This site asks a binder to cover exposed hydrophobic side chains while satisfying the charges and backbone groups among them. It lies on a CDI immunity protein domain-containing protein from Streptomyces and spans helices, strands and loops. The binder is an antibody Fv.

Target sequence: MKIADHFQELWSPSLGASRGSVRDSLAGSSYDDEREIVQYLLSGHDLFNIMGSSDDVLGSGRTIMGGDSVYSDGEWVWRGDLCFYVRTYHVTLPPEFLERIRAFDYVMPTEDLPSLMEIARKLRTQL

Starting design: VH: EVQLQQSGAELVKPGASVKLSCTASGFTDEFSFMHWVKQRPEQGLEWIGRIALYVGIAKYDPKFQGKATITADTSSNTAYLQLSSLTSEDTAVYYCARSYGDLYWGQGTTLTVSS VL: DIVLTQSQKFMSTSVGDRVSVTCKASQNLSRFLAWYQQKPGQSPKALIYSASKRLSGVPDRFTGSGSGTDFTLTISNVQSEDLAEYFCQQEMLLPHTFGGGTKLEIK

Here is the predicted structure of the unmutated complex.
Amino acid sequence: MKIADHFQELWSPSLGASRGSVRDSLAGSSYDDEREIVQYLLSGHDLFNIMGSSDDVLGSGRTIMGGDSVYSDGEWVWRGDLCFYVRTYHVTLPPEFLERIRAFDYVMPTEDLPSLMEIARKLRTQL
Amino acid sequence: EVQLQQSGAELVKPGASVKLSCTASGFTDEFSFMHWVKQRPEQGLEWIGRIALYVGIAKYDPKFQGKATITADTSSNTAYLQLSSLTSEDTAVYYCARSYGDLYWGQGTTLTVSS
Amino acid sequence: DIVLTQSQKFMSTSVGDRVSVTCKASQNLSRFLAWYQQKPGQSPKALIYSASKRLSGVPDRFTGSGSGTDFTLTISNVQSEDLAEYFCQQEMLLPHTFGGGTKLEIK
Repeated sequence: MKIADHFQELWSPSLGASRGSVRDSLAGSSYDDEREIVQYLLSGHDLFNIMGSSDDVLGSGRTIMGGDSVYSDGEWVWRGDLCFYVRTYHVTLPPEFLERIRAFDYVMPTEDLPSLMEIARKLRTQL
Repeated sequence: EVQLQQSGAELVKPGASVKLSCTASGFTDEFSFMHWVKQRPEQGLEWIGRIALYVGIAKYDPKFQGKATITADTSSNTAYLQLSSLTSEDTAVYYCARSYGDLYWGQGTTLTVSS
Repeated sequence: DIVLTQSQKFMSTSVGDRVSVTCKASQNLSRFLAWYQQKPGQSPKALIYSASKRLSGVPDRFTGSGSGTDFTLTISNVQSEDLAEYFCQQEMLLPHTFGGGTKLEIK
């Protein structure tokens, strides 16, 4: 299990070393395929589906519906607000994750329920 | 100001289908979900499902698989709940709900299934 | 599905009292539980999310507490307008199940 948005502001330090601050991973421009990447992120398998909103950790005063949710593609996990940070601030994603998304032609891979439940179990005690 | 406006009350016969609507106004977020909830006096509140408005992907409580179909029209900011093969068990108030800072609920739509 | 149990279906109290509505979850929810108020003839209104976070416009006499499997909504200094049914809802897993409700009556 790998964390795509492993920034110190977004994930507990108990889940390992972060990529540092989200502020240090802002690109100057969007990915050419940003729309397709965002669609992939929004299509993730639900590990936790949180109804409430999260706050924008970069201080705009905006809130993100379902931002505390956690999604997975079977190998990677990410928060529900990752798509907001990608679209709004051009937050960079790990190269390995981007390679995986593009290799699947932006189509969410099918995963079996037991595999997803095991990932959720590992994360549940850390939320 | 933000609003969720639901369609009017419906009286329908068993076996028919109905399509309820929920129109959002005043919301500026683009990564949003619309939830649907069923309420009956003795059965309480039941979450039916939700749709991710940006991508049009819906997810359901297994109890409502085959009964409910959730869709959206982003050009009109409207989500829909279609209920098929109606029975008396479908008589209820149906709510839509969407988060925007606070959690907002529509006013509810009363569906009566009667012969 | 996660089962939420509100063991008291009905509670009776007086203006000025303090009352606690409880909710027990069949699984660990961490902090992901919400509380709703529904007055007769009205839509549900969210009071609390993330176990203890009060929504805007909700009086501070409403407080939420707990984590894991045991959660409490406390209403201090009960007012006559608090006559309602109170529901918990788990916000963590699909389907988002609700408790059976607790009807609060004011003498």

Binder residues are marked HC (heavy chain) or LC (light chain), and unmarked residues belong to the target. Numbering is sequential along each chain rather than by an antibody scheme. All structures and outcomes come from computational prediction, with no assay behind them. Each trial makes replacements in the template, the best design so far.

## Trial 1: LC F32I/M92N

Q: LC Phe32 rests on Ile50 and Leu127, while LC Met92 meets Phe48 and Arg124 and pairs its backbone with that of Asn49. Does LC F32I/M92N give a stronger binder, a weaker one or no change?

A: A much weaker binder is predicted, with no reliable pose. Both replacements remove hydrophobic surface, a plausible cause, but their effects cannot be separated.

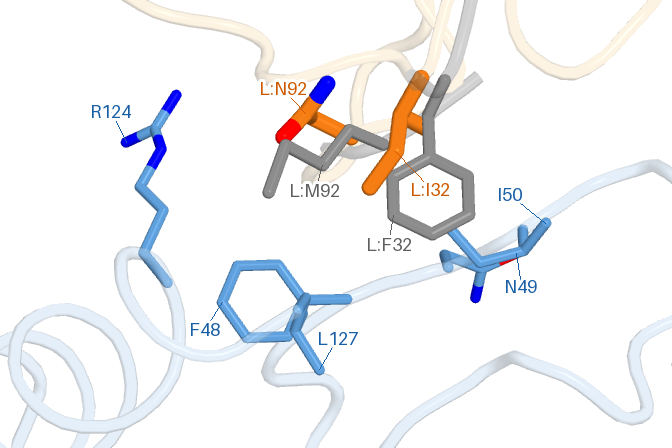
LC F32I/M92N is overlaid on the template's pose, with old side chains gray, new ones orange and target residues Phe48, Asn49, Ile50, Arg124 and Leu127 blue. Throughout, dashed lines are the polar contacts of just the one model drawn; the description keeps to bonds found in a majority of the models.

## Trial 2: HC E30F

Q: HC Glu30, in CDR-H1, forms a salt bridge with Arg87. How does HC E30F rate?

A: Very harmful to predicted binding. The antibody can no longer be placed with confidence, probably because phenylalanine cannot balance the arginine's charge.

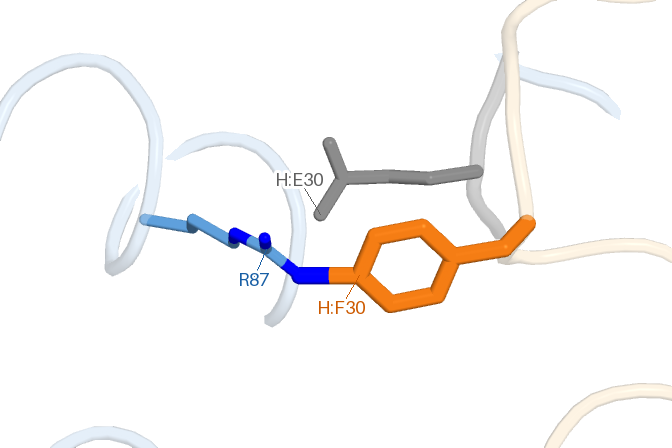
HC E30F is shown with Arg87.

## Trial 3: HC F31Y/F33N, LC R31Y

Q: HC Phe31 sits among Val38, Leu42, Cys83, Phe84 and Arg87; HC Phe33 grazes Tyr71, and LC Arg31 grazes Asp68. Does HC F31Y/F33N with LC R31Y outperform the template?

A: No, it is predicted to underperform badly, and its pose is uncertain. A hydroxyl may be unwelcome in the largely nonpolar pocket around HC 31, though either other replacement could be responsible.

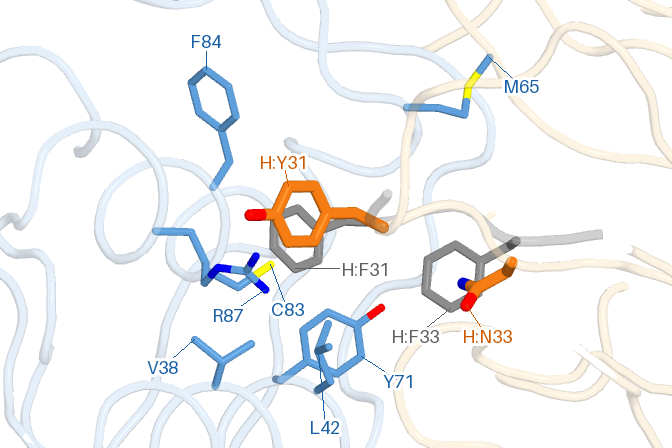
HC F31Y/F33N is shown with Val38, Leu42, Tyr71, Cys83, Phe84 and Arg87.

## Trial 4: LC L93Q

Q: LC Leu93, in CDR-L3, lies against Phe48. Does LC L93Q leave the target bound more firmly?

A: No, less firmly in the model. Glutamine leaves Phe48 and only brushes Leu47, while LC His96 loses its Asn49 hydrogen bond and Met51 contact. In this pose, a long polar side chain seems a poor partner for the ring.

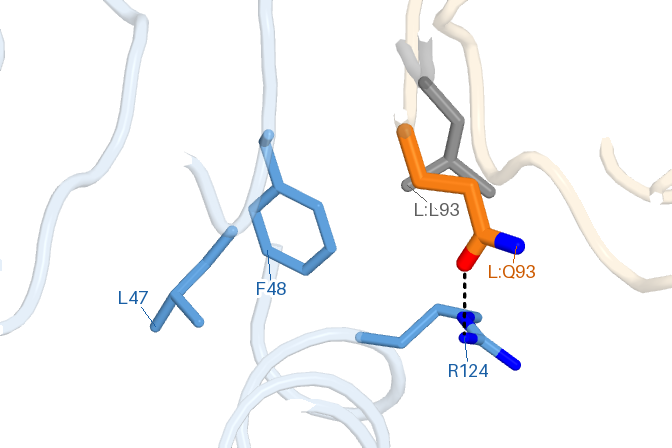
LC L93Q is shown with Leu47, Phe48 and Arg124.

## Trial 5: HC Y100N

Q: HC Tyr100, in CDR-H3, has no consistent target partner. How does HC Y100N look for binding?

A: Promising: predicted binding improves, and this becomes the template. Asparagine also lacks a steady partner, but HC Tyr54 gains contact with Val38, and LC Glu91 a backbone hydrogen bond with Met51. Removing the bulky ring may let neighbouring loops settle.

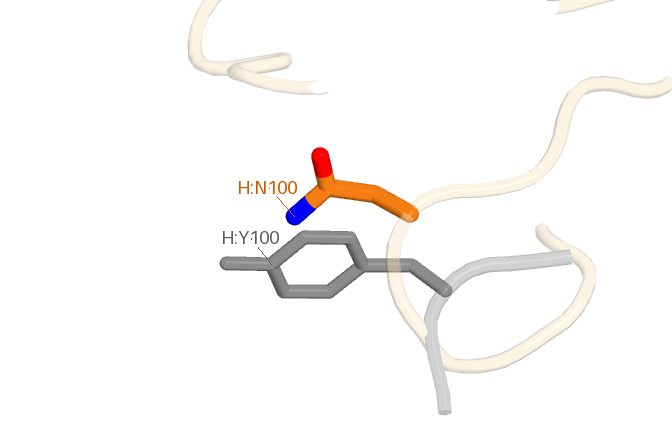
HC Y100N is shown with no target residue near enough to draw.

## Trial 6: HC E30K/S99I, LC L94V

Q: HC Glu30 pairs with Arg87, HC Ser99 touches Met65, and LC Leu94 touches Asn49. Is HC E30K/S99I with LC L94V stronger, weaker or unchanged?

A: Far weaker, as computed. Isoleucine and valine keep the old partners, but the salt bridge disappears. Putting positive lysine near Arg87 is the likeliest cause, although it is not tested alone.

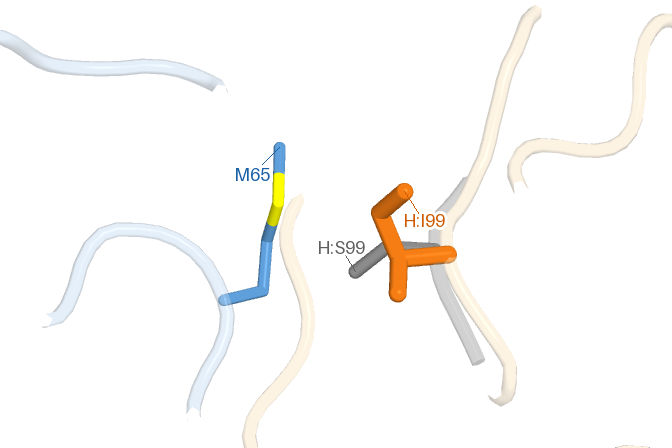
HC S99I is shown with Met65.

## Trial 7: LC F32L

Q: LC Phe32, in CDR-L1, spans Ile50 and Leu127. How does LC F32L rate?

A: The prediction is strongly harmful. Leucine touches Phe48 and Ile50 but gives up Leu127, and several contacts elsewhere rearrange. Hydrophobicity alone appears insufficient without the ring's reach and flat face.

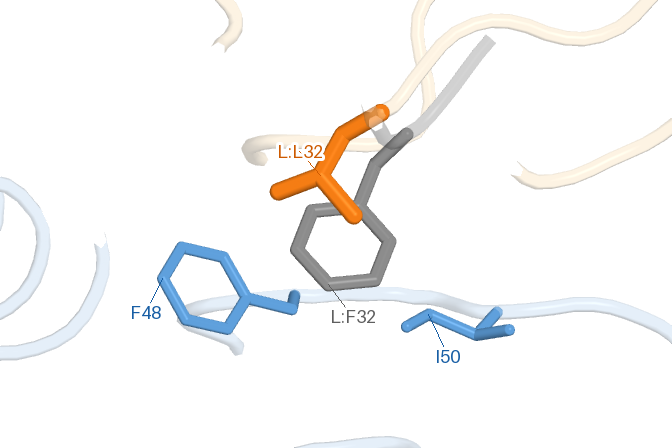
LC F32L is shown with Phe48 and Ile50, the template overlaid on the new pose.

## Trial 8: HC Y54L, LC F32Y/H96V

Q: HC Tyr54 covers Val38, Gln39 and Leu42 and hydrogen-bonds to Arg87. LC Phe32 meets Ile50 and Leu127, and LC His96 meets Asn49 and Met51. Does HC Y54L with LC F32Y/H96V outperform the template?

A: No, predicted binding falls far short, and no dependable pose emerges. Leucine cannot supply the hydrogen bond to Arg87, which may contribute alongside the altered LC rings.

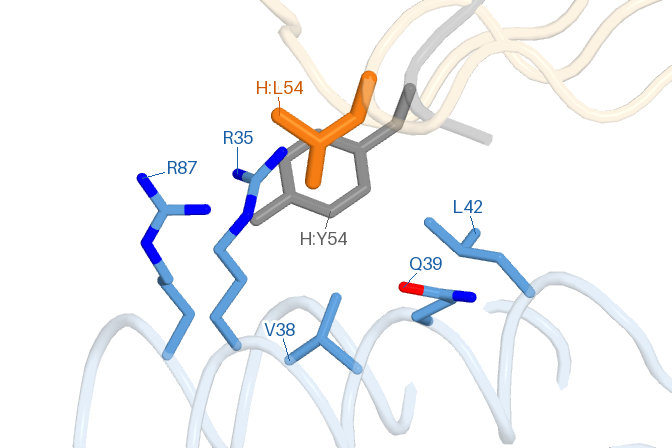
HC Y54L is shown with Arg35, Val38, Gln39, Leu42 and Arg87.

## Trial 9: HC I57D, LC F32L/Y49W

Q: HC Ile57 leans on Ser43, LC Phe32 on Ile50 and Leu127, and framework LC Tyr49 on Gly52. Does HC I57D with LC F32L/Y49W hold the target more firmly?

A: No, much less firmly by prediction, with the placement unresolved. LC F32L is damaging alone and may suffice to explain this, so the other replacements remain unjudged.

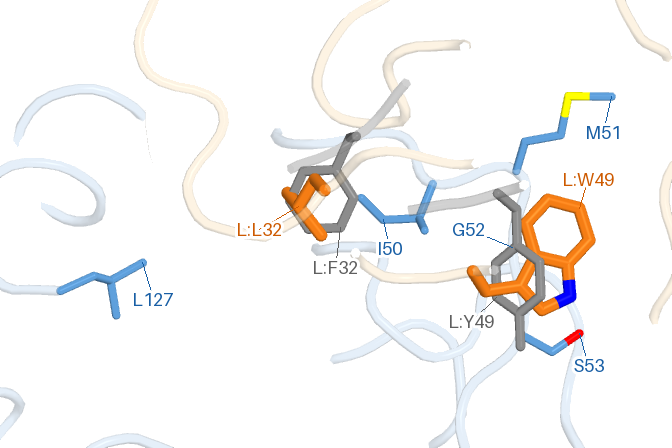
LC F32L/Y49W is shown with Ile50, Met51, Gly52, Ser53 and Leu127.

## Trial 10: HC V55T, LC L94N

Q: HC Val55, in CDR-H2, contacts Gln39 and Leu42, and LC Leu94 contacts Asn49. How does HC V55T with LC L94N look?

A: Poor; modelled binding deteriorates. Threonine keeps both partners, while asparagine only skims Asn49. The cost could come from a hydroxyl beside Leu42 or from looser CDR-L3 packing in this pose.

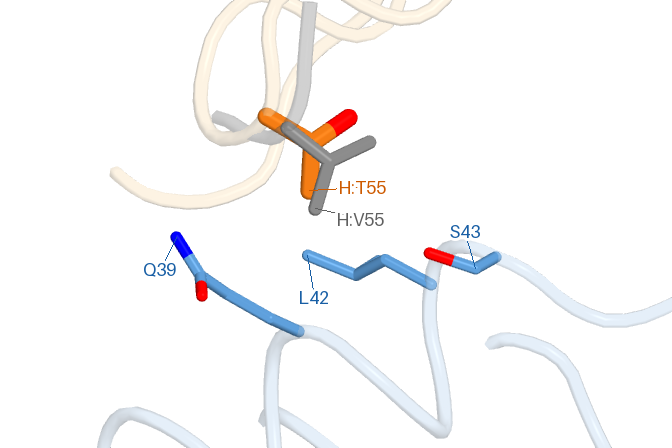
HC V55T is shown with Gln39, Leu42 and Ser43.

## Trial 11: HC F31T

Q: HC Phe31 nestles among Val38, Leu42, Cys83, Phe84 and Arg87. Does HC F31T count as stronger, weaker or unchanged?

A: Much weaker in the prediction. Threonine reaches only Leu42, and HC Tyr54 loses its bond to Arg87. A small side chain presumably leaves this pocket between helices underfilled.

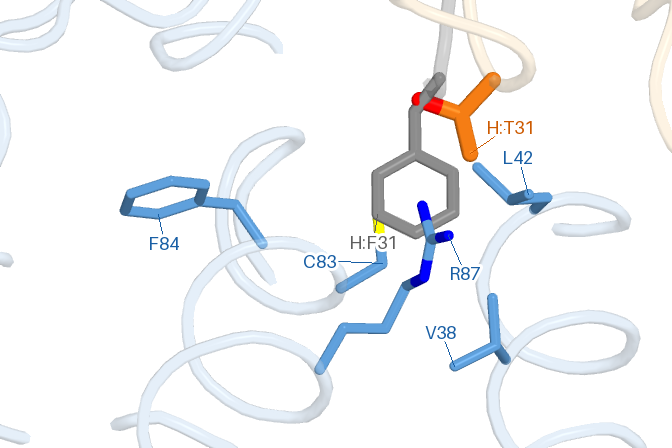
HC F31T is shown with Val38, Leu42, Cys83, Phe84 and Arg87.

## Trial 12: HC Y54R, LC L93D

Q: HC Tyr54 lies along Val38, Gln39 and Leu42 and bonds to Arg87, while LC Leu93 touches Phe48. How does HC Y54R with LC L93D rate?

A: Severely harmful to computed binding. The new arginine keeps only Leu42 and sits close to Arg87. The aspartate forms a salt bridge with Arg124, but LC Gln27 and LC Asn28 lose their hydrogen bonds there. Charge repulsion and lost contacts probably outweigh the new bridge.

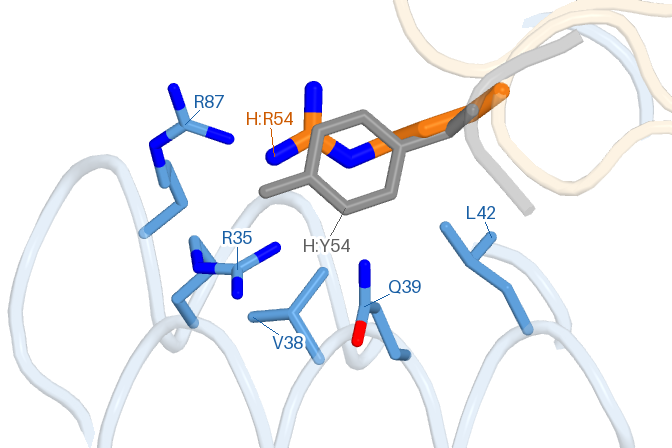
HC Y54R is shown with Arg35, Val38, Gln39, Leu42 and Arg87.

## Trial 13: LC R31K

Q: LC Arg31, in CDR-L1, makes glancing contact with Asp68. Does LC R31K outperform the template?

A: No, it is predicted to underperform. Lysine finds no lasting partner, and the loop loses hydrogen bonds to Arg124 and Leu127. Since the charge is unchanged, arginine's shape may help position the loop, though its own faint contact explains little.

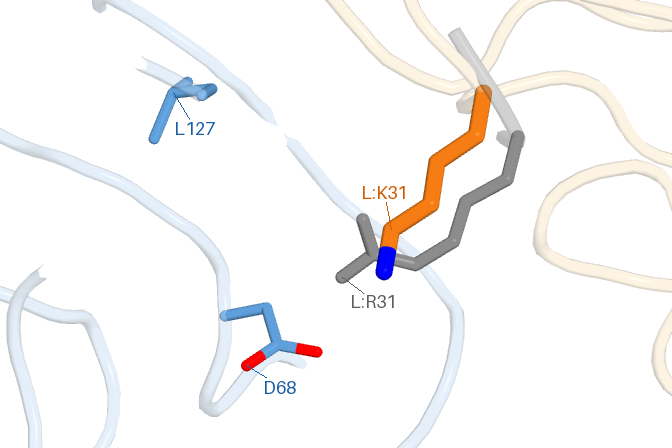
LC R31K is shown with Asp68 and Leu127.

## Trial 14: HC I57V/D102L

Q: HC Ile57 rests on Ser43, and HC Asp102, in CDR-H3, just reaches Met65. Does HC I57V/D102L leave the target bound more firmly?

A: Yes, more firmly in the model, making this the new template. Valine brushes Ser43, leucine brushes Met51, and the pose shifts. HC Asp29 now meets Met65 and HC Asn100 meets Gly66, although CDR-L1 loses hydrogen bonds. Removing a charge near the methionines may help, but neither replacement is isolated.

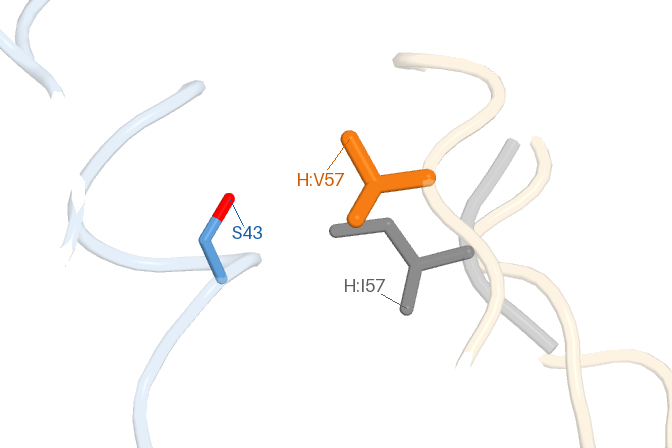
HC I57V is shown with Ser43.

## Trial 15: HC S99G, LC L93G/L94N

Q: In the shifted pose, HC Ser99 touches Met65 and LC Leu94 touches Asp46. LC Leu93 contacts Leu47, Leu113, Leu116 and Met117, and shares a backbone hydrogen bond with Leu47. How does HC S99G with LC L93G/L94N look?

A: Promising: predicted binding improves, and all three replacements enter the template. HC Gly99 grazes Met65, LC Gly93 keeps just the backbone bond, and LC Asn94 stays on Asp46. LC His96 gains a hydrogen bond to Asn49, while HC Lys59 loses its Asp46 salt bridge. These contacts do not readily explain the gain; glycine may let the backbone fit the target strand with less strain.

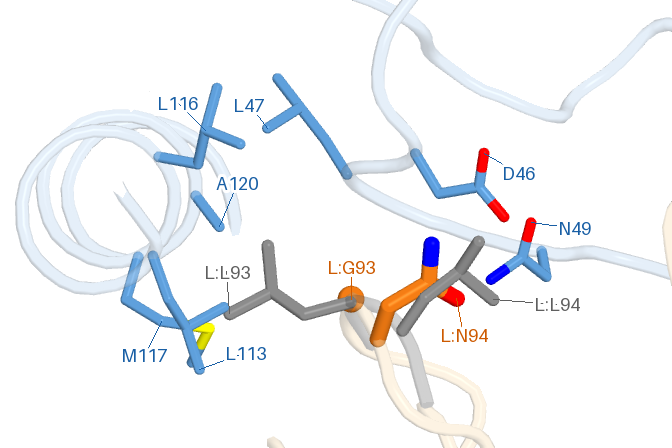
LC L93G/L94N is shown with Asp46, Leu47, Asn49, Leu113, Leu116 and Met117.

## Trial 16: LC F32R

Q: LC Phe32 now lies among Phe48, Ile50, Arg124 and Leu127. Is LC F32R stronger, weaker or unchanged?

A: Weaker, as modelled. Arginine retains only Phe48, and the backbone bond between LC Gly93 and Leu47 is lost. A flexible cation probably fits poorly in a hydrophobic patch bordered by Arg124.

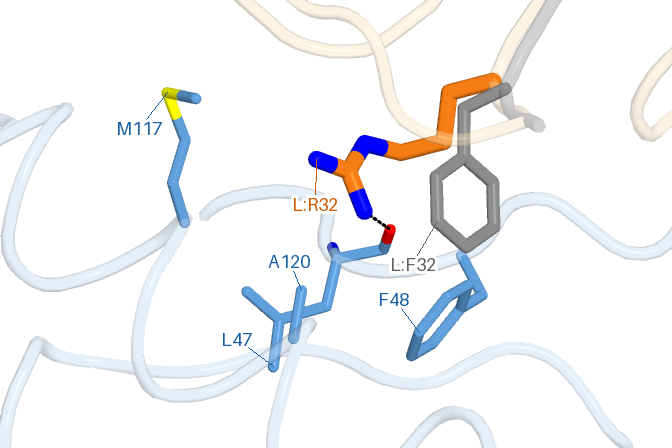
LC F32R is shown with Leu47, Phe48, Met117 and Ala120, the template overlaid on the new pose.

## Trial 17: HC K59S/L103F, LC E91W

Q: HC Lys59 hydrogen-bonds to His45 and the Ser43 backbone, HC Leu103 covers Met51 and Met65, and LC Glu91 pairs backbones with Asn49. How does HC K59S/L103F with LC E91W rate?

A: Very harmful, by prediction. Serine has no stable contact, phenylalanine keeps only Met51, and tryptophan touches Asn49 without the backbone bond. Lost hydrogen bonds and added bulk may both contribute.

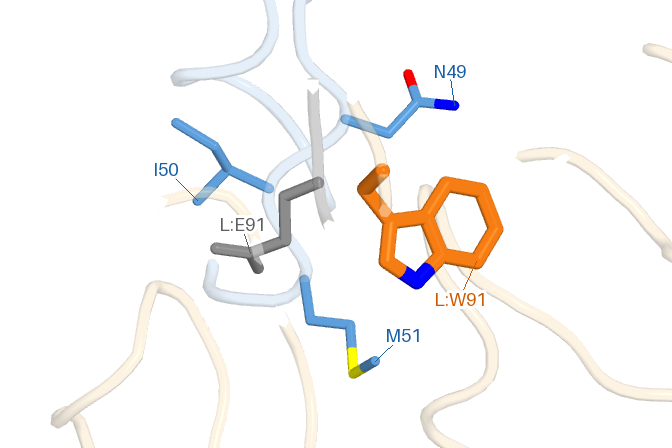
LC E91W is shown with Asn49, Ile50 and Met51.

## The resulting design

The best design is the template from trial 15, carrying HC I57V/S99G/Y100N/D102L and LC L93G/L94N. It is predicted to bind far better than the start, with a confidently modelled interface.

Final sequence: VH: EVQLQQSGAELVKPGASVKLSCTASGFTDEFSFMHWVKQRPEQGLEWIGRIALYVGVAKYDPKFQGKATITADTSSNTAYLQLSSLTSEDTAVYYCARGNGLLYWGQGTTLTVSS VL: DIVLTQSQKFMSTSVGDRVSVTCKASQNLSRFLAWYQQKPGQSPKALIYSASKRLSGVPDRFTGSGSGTDFTLTISNVQSEDLAEYFCQQEMGNPHTFGGGTKLEIK

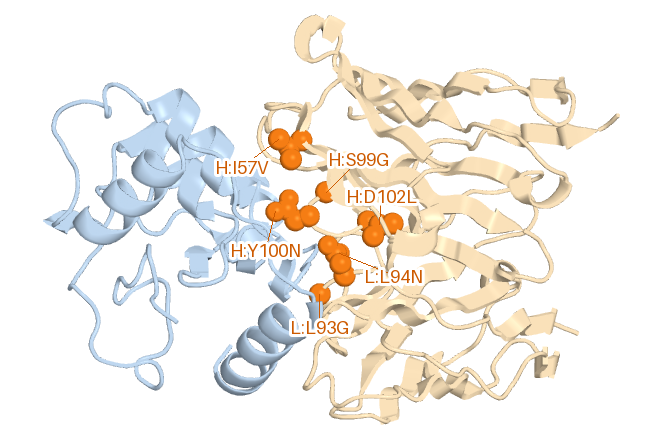
The final complex shows the target in pale blue and the binder in pale orange, with replaced side chains as orange spheres.

## What this target wants

The predictions favor two phenylalanine anchors: HC Phe31 in the pocket around Val38, Leu42 and Phe84, and LC Phe32 against Phe48, Ile50 and Leu127. Beside Arg87, they favor an acid at HC 30 and, on evidence from combined replacements only, a tyrosine at HC 54 that both packs and hydrogen-bonds. At LC 31, arginine fares better than lysine.

Between the anchors, the favored design covers Met51 and Met65 with hydrophobic side chains such as HC Leu103, and pairs the CDR-L3 backbone with Leu47 and Asn49. Gains come mostly with remodelled CDR3 loops: asparagine at HC 100 and, within combinations, leucine at HC 102, glycines at HC 99 and LC 93, and asparagine at LC 94. The preferences at LC 93 and LC 94 appear to depend on the pose and on neighbouring replacements.

The predictions argue against shrinking either anchor, putting a positive charge at LC 32 or near Arg87, and trading established hydrogen bonds for bulk.